A protein surface that mixes greasy side chains with charges and exposed backbone poses a double problem: a binder must cover the nonpolar parts while supplying partners for the polar groups it takes away from water. The site here, on a cupin domain-containing protein from Sporomusa, presented such a mixture, and the binder was a helical miniprotein of 71 residues.

Target sequence: MSKCVKLDSLNWEQVRSGVCRKVVHGEGGTISLNKLAAGHEPKPHQHAHEQIAIILKGRTKFTVGNTVYELQENDIVVIPPNVVHFAEVIGDEDCYNLDVFVPRRGDYVETALGSEK

Starting binder: GLEELARRLSEAFAELMSGEPTRPQAENFAAIIRELRELVDSPEAARLVRIYTSAARDIFEEHGLPVELLR

Folding the sequences together gives this model.
């Protein structure tokens, strides 16, 4: 069954101070659009899902295990399953990144529609 | 060196997250943090200490582990 979701129609869900997201599930994976405020406190985390992150706006320092990547718009980092990682915003601008998780992240709740239209 | 300590830190933190953390796991993690603090003039070591001790404090508090180990 095909599905169309317009990210602008979804509410932002606050995950923690300075971090918001919008979640969309497919059958084989999950998309999360994240908004990272400049100066947010990074939170090291791991999960069984592979994570593919693309920076849509801003600049980030991604730490994956013991490797550090500096990323900007259109850069992609692939984060293997079960590897601790976290992101830091570089500079004063908020960062927007889109994550793809494979397989589907069932622990995420799909984001509800916000305003009609 | 720093690269090896960073690897050990990330692996020890993964262990803290992978179930119910134990006192020996917390002690191992804390020992790595202390080794990183000994790398005086290393901005990267200081960065890792700051970020990981903040995250580990949340885990220790949630599971009743002594946050004093992180000092």
């Amino acid at each position: 069954m095909s599905k169309c979701v317009k990210l602008d129609s979804l509410n932002w869900e606050q995950v923690r101070s300075g971090v918001c997201r919008k979640v969309v599930h497919g059958e084989g994976g999950t998309i999360s659009l994240n908004k990272l405020a400049a100066g947010h406190e990074p939170k090291p985390h791991q999960h069984a899902h592979e994570q593919i992150a693309i920076i849509l706006k801003g600049r980030t320092k991604f730490t994956v295990g013991n490797t550090v990547y500096e990323l900007q718009e259109n850069d992609i980092v692939v984060i293997p399953p079960n590897v601790v990682h976290f992101a830091e915003v570089i500079g004063d601008e908020d960062c927007y990144n889109l994550d793809v998780f494979v397989p589907r992240r069932g622990d995420y709740v799909e984001t509800a529609l916000g305003s009609e239209k | 060196g720093l690269e090896e300590l960073a690897r050990r830190l990330s692996e020890a933190f993964a262990e803290l997250m992978s179930g119910e953390p134990t006192r020996p796991q917390a002690e191992n993690f804390a020992a790595i943090i202390r080794e990183l603090r000994e790398l005086v003039d290393s901005p990267e070591a200081a960065r890792l200490v700051r970020i990981y001790t903040s995250a580990a404090r949340d885990i220790f508090e949630e599971h009743g582990l002594p946050v004093e180990l992180l000092r």

All structures were computed rather than measured, and every change in binding reflects how a structure prediction model rated that variant's interface.

At the start, the binder's first helix ran past the target's loop residues P44, H45, Q46, G65, N66 and V84. Its third helix faced the target's E41, P42 and P44 and the strand residues K61, T63, F86 and E88. Substitutions always refer to the binder.

## Candidate 1: position 17

M17R, in the first helix, was predicted to bind better. Methionine had rested against the target's H45 and Q46. Arginine kept that packing and added hydrogen bonds to Q46, including its backbone. A long side chain with a hydrogen-donating tip evidently suited this polar loop, and the candidate became the running best.

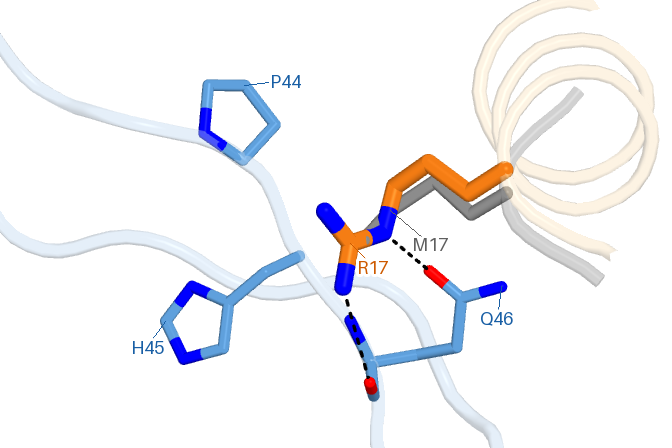
M17R beside the target's P44, H45 and Q46, with the old side chain gray, the new one orange and target residues blue. Dashes in these pictures mark polar contacts in a single prediction; the text follows the consensus of the predictions, so the two can differ.

## Candidate 2: positions 47, 48 and 50

With R47H, L48F and R50Y in the third helix, computed binding fell sharply. R47 had touched the target's F86, hydrogen-bonded to T63 and formed a salt bridge with E88. The shorter, mostly neutral histidine retained only E88, through packing and a hydrogen bond. F48 reached the target's T63, while Y50 grazed E41. Losing arginine's reach and charge was a plausible cause, though not an isolated one.

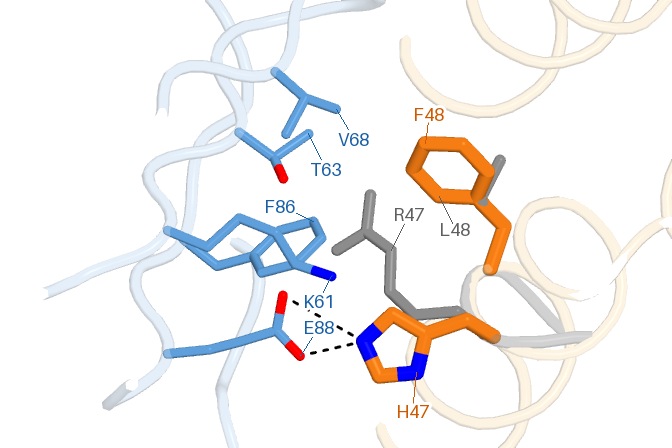
R47H and L48F near the target's K61, T63, F86 and E88.

## Candidate 3: positions 14, 17 and 54

The combination of A14Q, R17Y and S54H was predicted to bind worse. In the first helix, Q14 gained packing and a hydrogen bond to the backbone of the target's N82, but Y17 lacked arginine's bonds to Q46. In the third, H54 merely leaned on the target's E41, where serine had hydrogen-bonded. A new salt bridge from the binder's R50 to E41 apparently did not compensate.

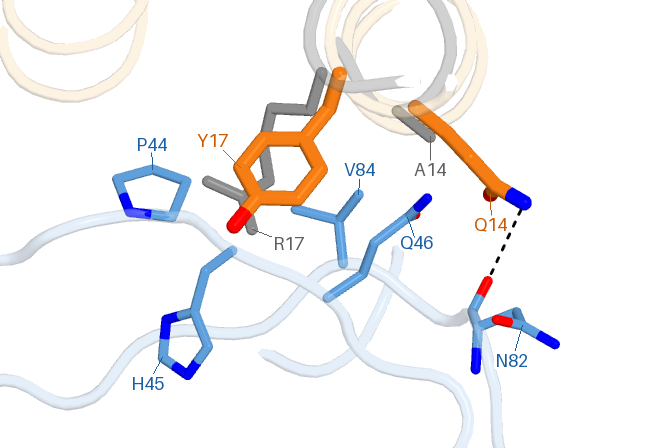
R17Y and A14Q with the target's H45, Q46, N82 and V84.

## Candidate 4: positions 7, 48 and 51

R7N, L48I and I51N made binding much less likely, by the model. The binder adopted a different pose, with N7 and I48 meeting the target's G106 and D107, and N51 brushing V109. I51, in the third helix, had sat against the target's P42, P44, F86 and E88. A polar amide probably served that largely hydrophobic patch poorly.

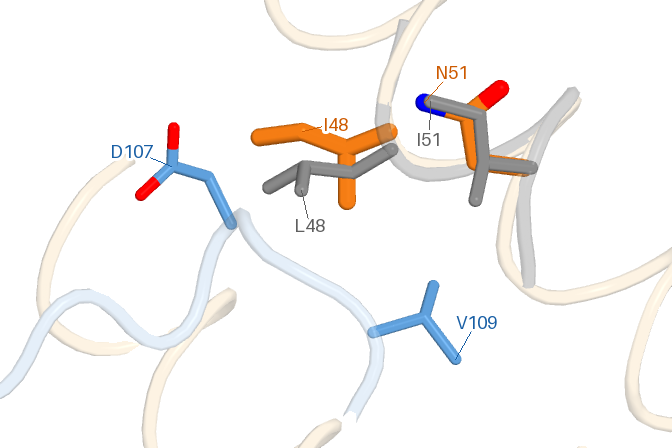
I51N and L48I near the target's D107 and V109, with the old binder laid onto the new pose.

## Candidate 5: positions 3, 48 and 52

Together, E3P, L48F and Y52H were predicted to be severely damaging, and the model could not place the binder reliably. E3 and L48 had been marginal contacts, but Y52, in the third helix, had covered the target's P44, V84 and F86. Histidine offers less nonpolar surface, and proline can disturb a helix, so either might have contributed.

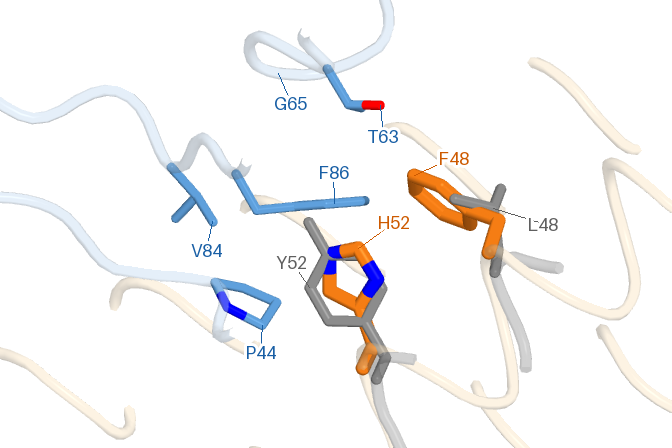
Y52H and L48F with the target's P44, V84 and F86.

## Candidate 6: positions 14, 17 and 51

A14S, R17T and I51L lowered computed binding greatly. S14 preserved alanine's backbone hydrogen bond to the target's Q46, but T17 gave up H45 and the Q46 backbone. L51 touched the target's E41, P42 and F86 while leaving P44 and E88, and the binder's R47 lost its bond to T63. Leucine and isoleucine are isomers, so branching may have mattered as well as hydrophobicity.

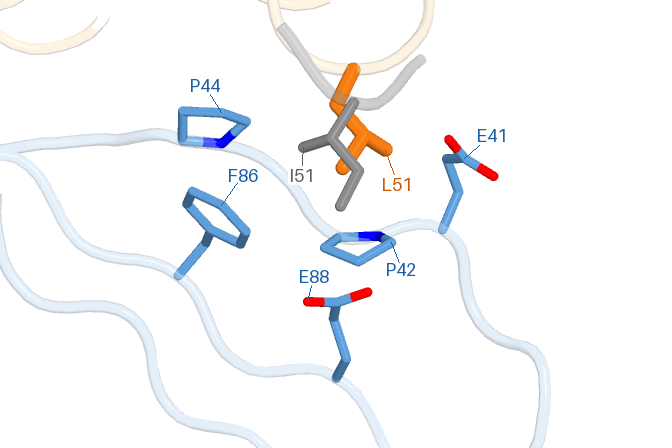
I51L among the target's E41, P42, P44, F86 and E88.

## Candidate 7: positions 13, 14 and 54

The candidate carrying F13I, A14E and S54T was predicted to bind far worse. In the first helix, I13 kept the target's V84 but lost P44, which phenylalanine's ring had reached. T54 lacked serine's hydrogen bond to the target's E41, and the binder's R17 and Y52 also shed contacts. E14 made new ones with the target's V83 and V84, seemingly too little to offset the losses.

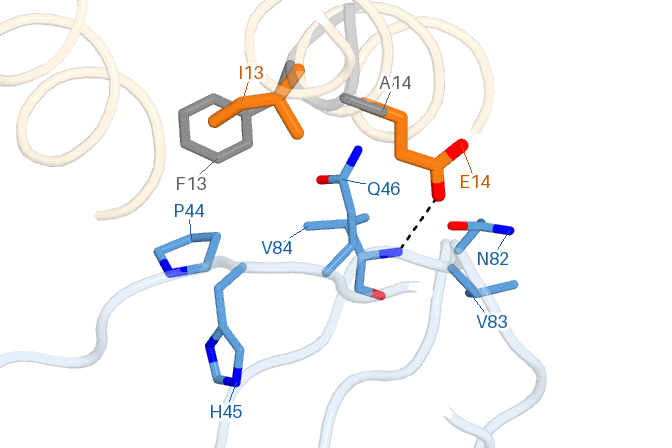
A14E and F13I beside the target's P44, Q46, V83 and V84.

## Candidate 8: positions 10, 17 and 51

Computed binding dropped steeply with S10G, R17V and I51M. Glycine, which tends to destabilize helices, lost serine's contact with the target's G65, and V17 held Q46 but not H45. M51 still covered the target's P42, P44 and F86, though not E88. The pose shifted and the first helix let go of the target's N66, so no single cause stood out.

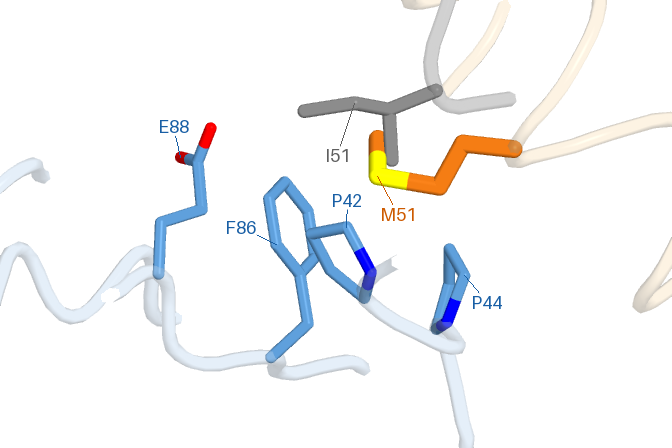
I51M with the target's P42, P44, F86 and E88.

## Candidate 9: positions 17, 51 and 52

R17Y, I51L and Y52K left the binder far less likely to bind, by the model, and no dependable pose emerged. Besides removing arginine's hydrogen bonding, they reshaped the binder's main hydrophobic pair. Lysine's charged, flexible chain was presumably a poor replacement for a ring lying on the target's P44, V84 and F86.

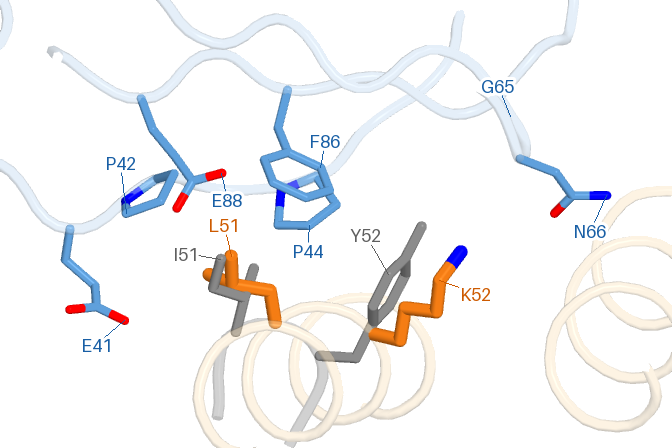
I51L and Y52K near the target's P42, P44 and F86.

## Candidate 10: positions 3, 6 and 17

E3R, A6K and R17M, all in the first helix, were predicted to be very damaging. R3 stayed peripheral, and K6 gained a hydrogen bond to the backbone of the target's N66 as the binder's R7 lost contact there. Restoring methionine removed position 17's bonds to the target's Q46. That agreed with the first candidate, although the added positive charges may have shared in the decline.

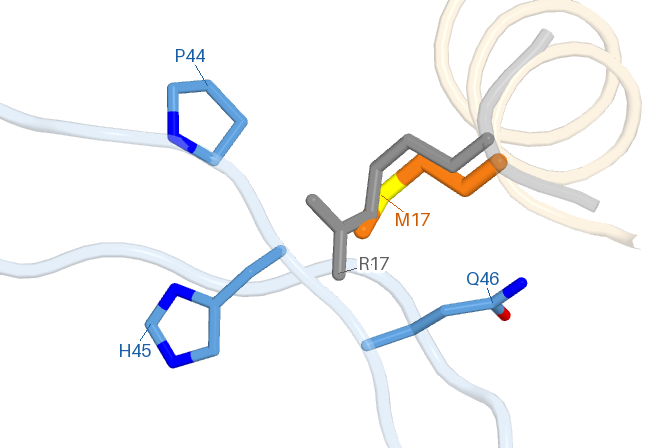
R17M beside the target's P44, H45 and Q46.

## Candidate 11: positions 3, 19 and 30

E3S, G19S and A30S were predicted to be tolerated, with binding essentially unchanged. S3 hydrogen-bonded to the target's N66, which glutamate had only skimmed. Position 19, in a loop, and position 30, in the second helix, remained outside the interface. Exposed hydrogen bonds compete with water, perhaps explaining the lack of gain. These substitutions were not kept.

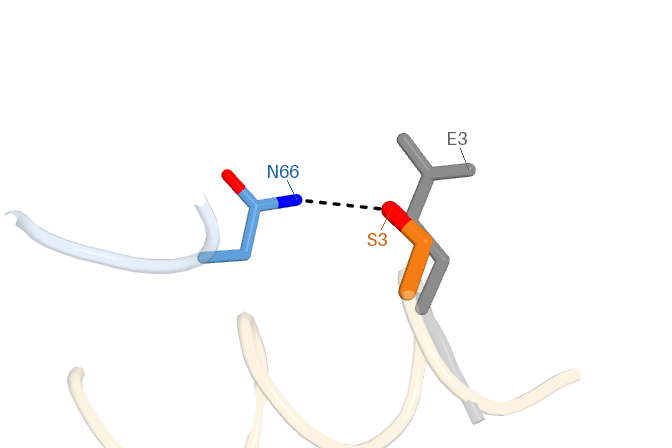
E3S next to the target's N66.

## Candidate 12: positions 10, 51 and 54

S10R, I51F and S54Y were predicted to bind much worse, and the binder's placement became uncertain. Each enlarged a residue already touching the target: S10 at G65, I51 at the hydrophobic patch and S54 at E41. Crowding was a reasonable inference, but there were no trustworthy new contacts to confirm it.

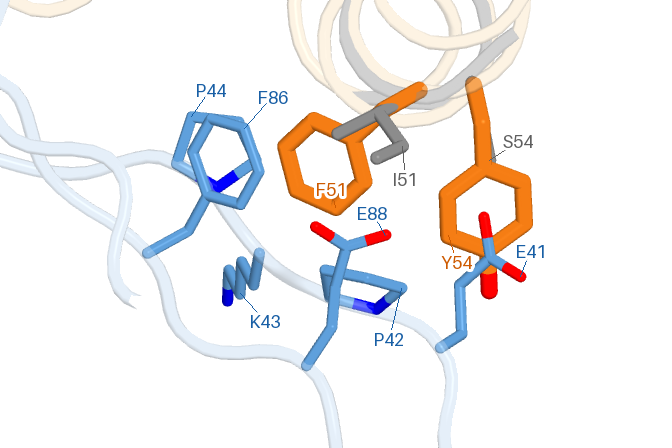
I51F and S54Y near the target's E41, P42, P44 and F86, with the variant laid onto the earlier design's pose.

## Candidate 13: position 47

R47E alone sent computed binding far down. Arginine had paired with the target's E88 despite lying near the positive K61. Glutamate reversed the arrangement, pairing with K61 while facing like charge at E88, and it lost T63 and F86. Exchanging one salt bridge for another was insufficient, suggesting that arginine's length and hydrogen bonding counted alongside its charge.

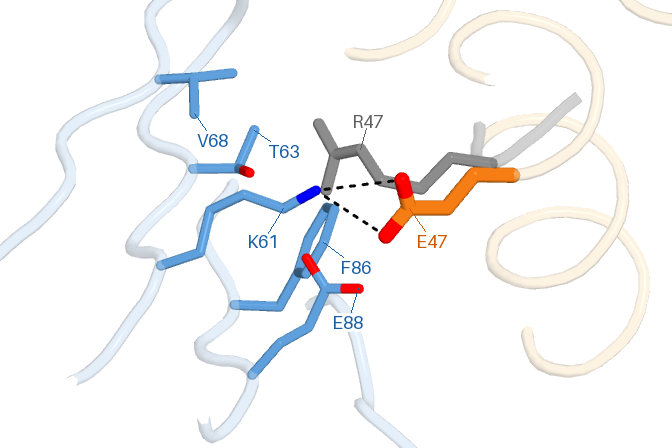
R47E among the target's K61, T63, F86 and E88.

## Candidate 14: positions 6, 14 and 48

With A6L, A14V and L48R, computed binding went up. L48 had scarcely reached the target's F86, whereas R48 hydrogen-bonded to the backbone of G65 and N66. V14 packed against the target's Q46 in place of alanine's backbone bond, and L6 made only slight contact with N66. The binder's E3 gained a backbone bond to N66, while R7, S10 and F13 each lost some packing.

Arginine suits exposed backbone carbonyls, making R48 an attractive but untested explanation. All three substitutions joined M17R in the running best.

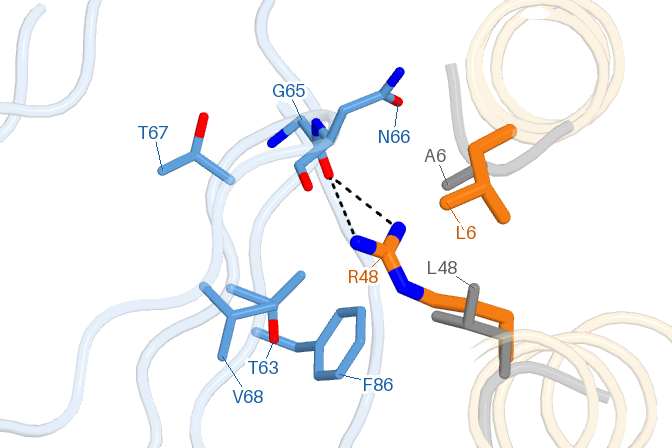
L48R and A6L near the target's G65, N66 and F86.

## Candidate 15: position 54

S54Y by itself was predicted to be highly damaging. Tyrosine lay against the target's E41 without serine's hydrogen bond. Along the same helix, R47, R48 and Y52 lost contacts with the target's T63, G65 and F86, respectively, although R50 gained a salt bridge to E41. The bulky ring probably disturbed how the helix sat.

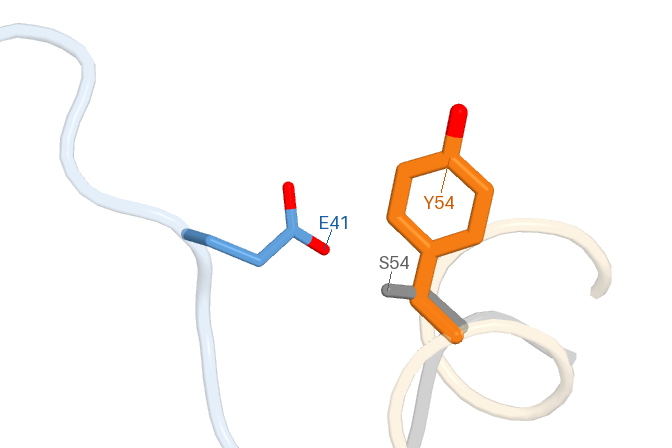
S54Y against the target's E41.

## Candidate 16: positions 7, 14 and 51

R7H, V14Q and I51Y made the binder much less likely to bind, by the model, which found no convincing pose. R7 had been peripheral, and V14 had touched the target's Q46. Q14 had earlier been compatible with a docked binder, so suspicion fell on tyrosine, a large ring replacing the closely fitted I51.

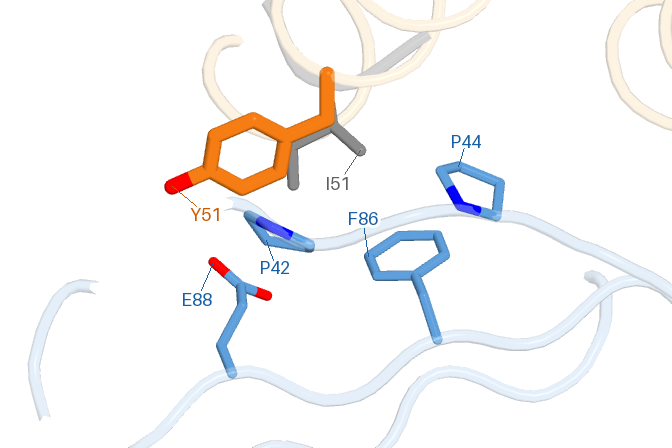
I51Y near the target's P42, P44, F86 and E88, with the variant laid onto the earlier design's pose.

## What the predictions favored

The best design overall was candidate 14, carrying A6L, A14V, M17R and L48R. It was predicted to bind better than the starting design, with a confidently modelled interface.

Final binder: GLEELLRRLSEAFVELRSGEPTRPQAENFAAIIRELRELVDSPEAARRVRIYTSAARDIFEEHGLPVELLR

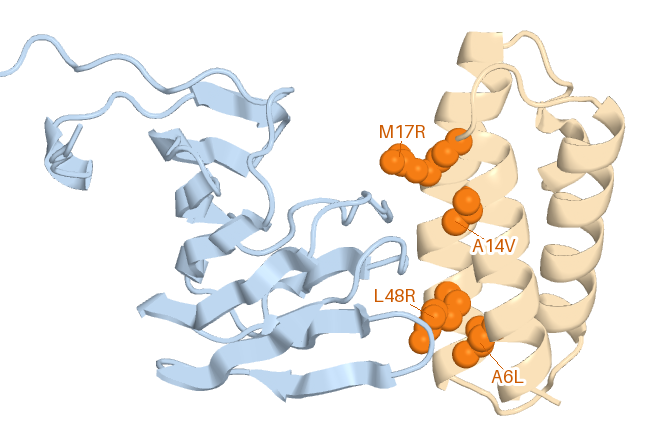
The final complex, with the target pale blue, the binder pale orange and side chains changed from the start as orange spheres.

The predictions favored a fitted hydrophobic center, with the binder's F13, I51, Y52 and A55 gathered around the target's P44, and I51 and Y52 extending onto F86. Every candidate that replaced F13, I51 or Y52 fared much worse in the model, though always with other substitutions present.

Around that center, they favored arginine at binder position 17 for the target's Q46 and at 47 for T63 and E88, with a small serine at 54 for E41. Single substitutions supported each of these. Arginine at 48, reaching the target's G65 and N66 backbone, and valine at 14, against Q46, were supported only as part of a group. The changes to avoid, by the model, were negative charge at 47, bulk at 54, loss of the long hydrogen-bond donor at 17, and reshaping of the hydrophobic center.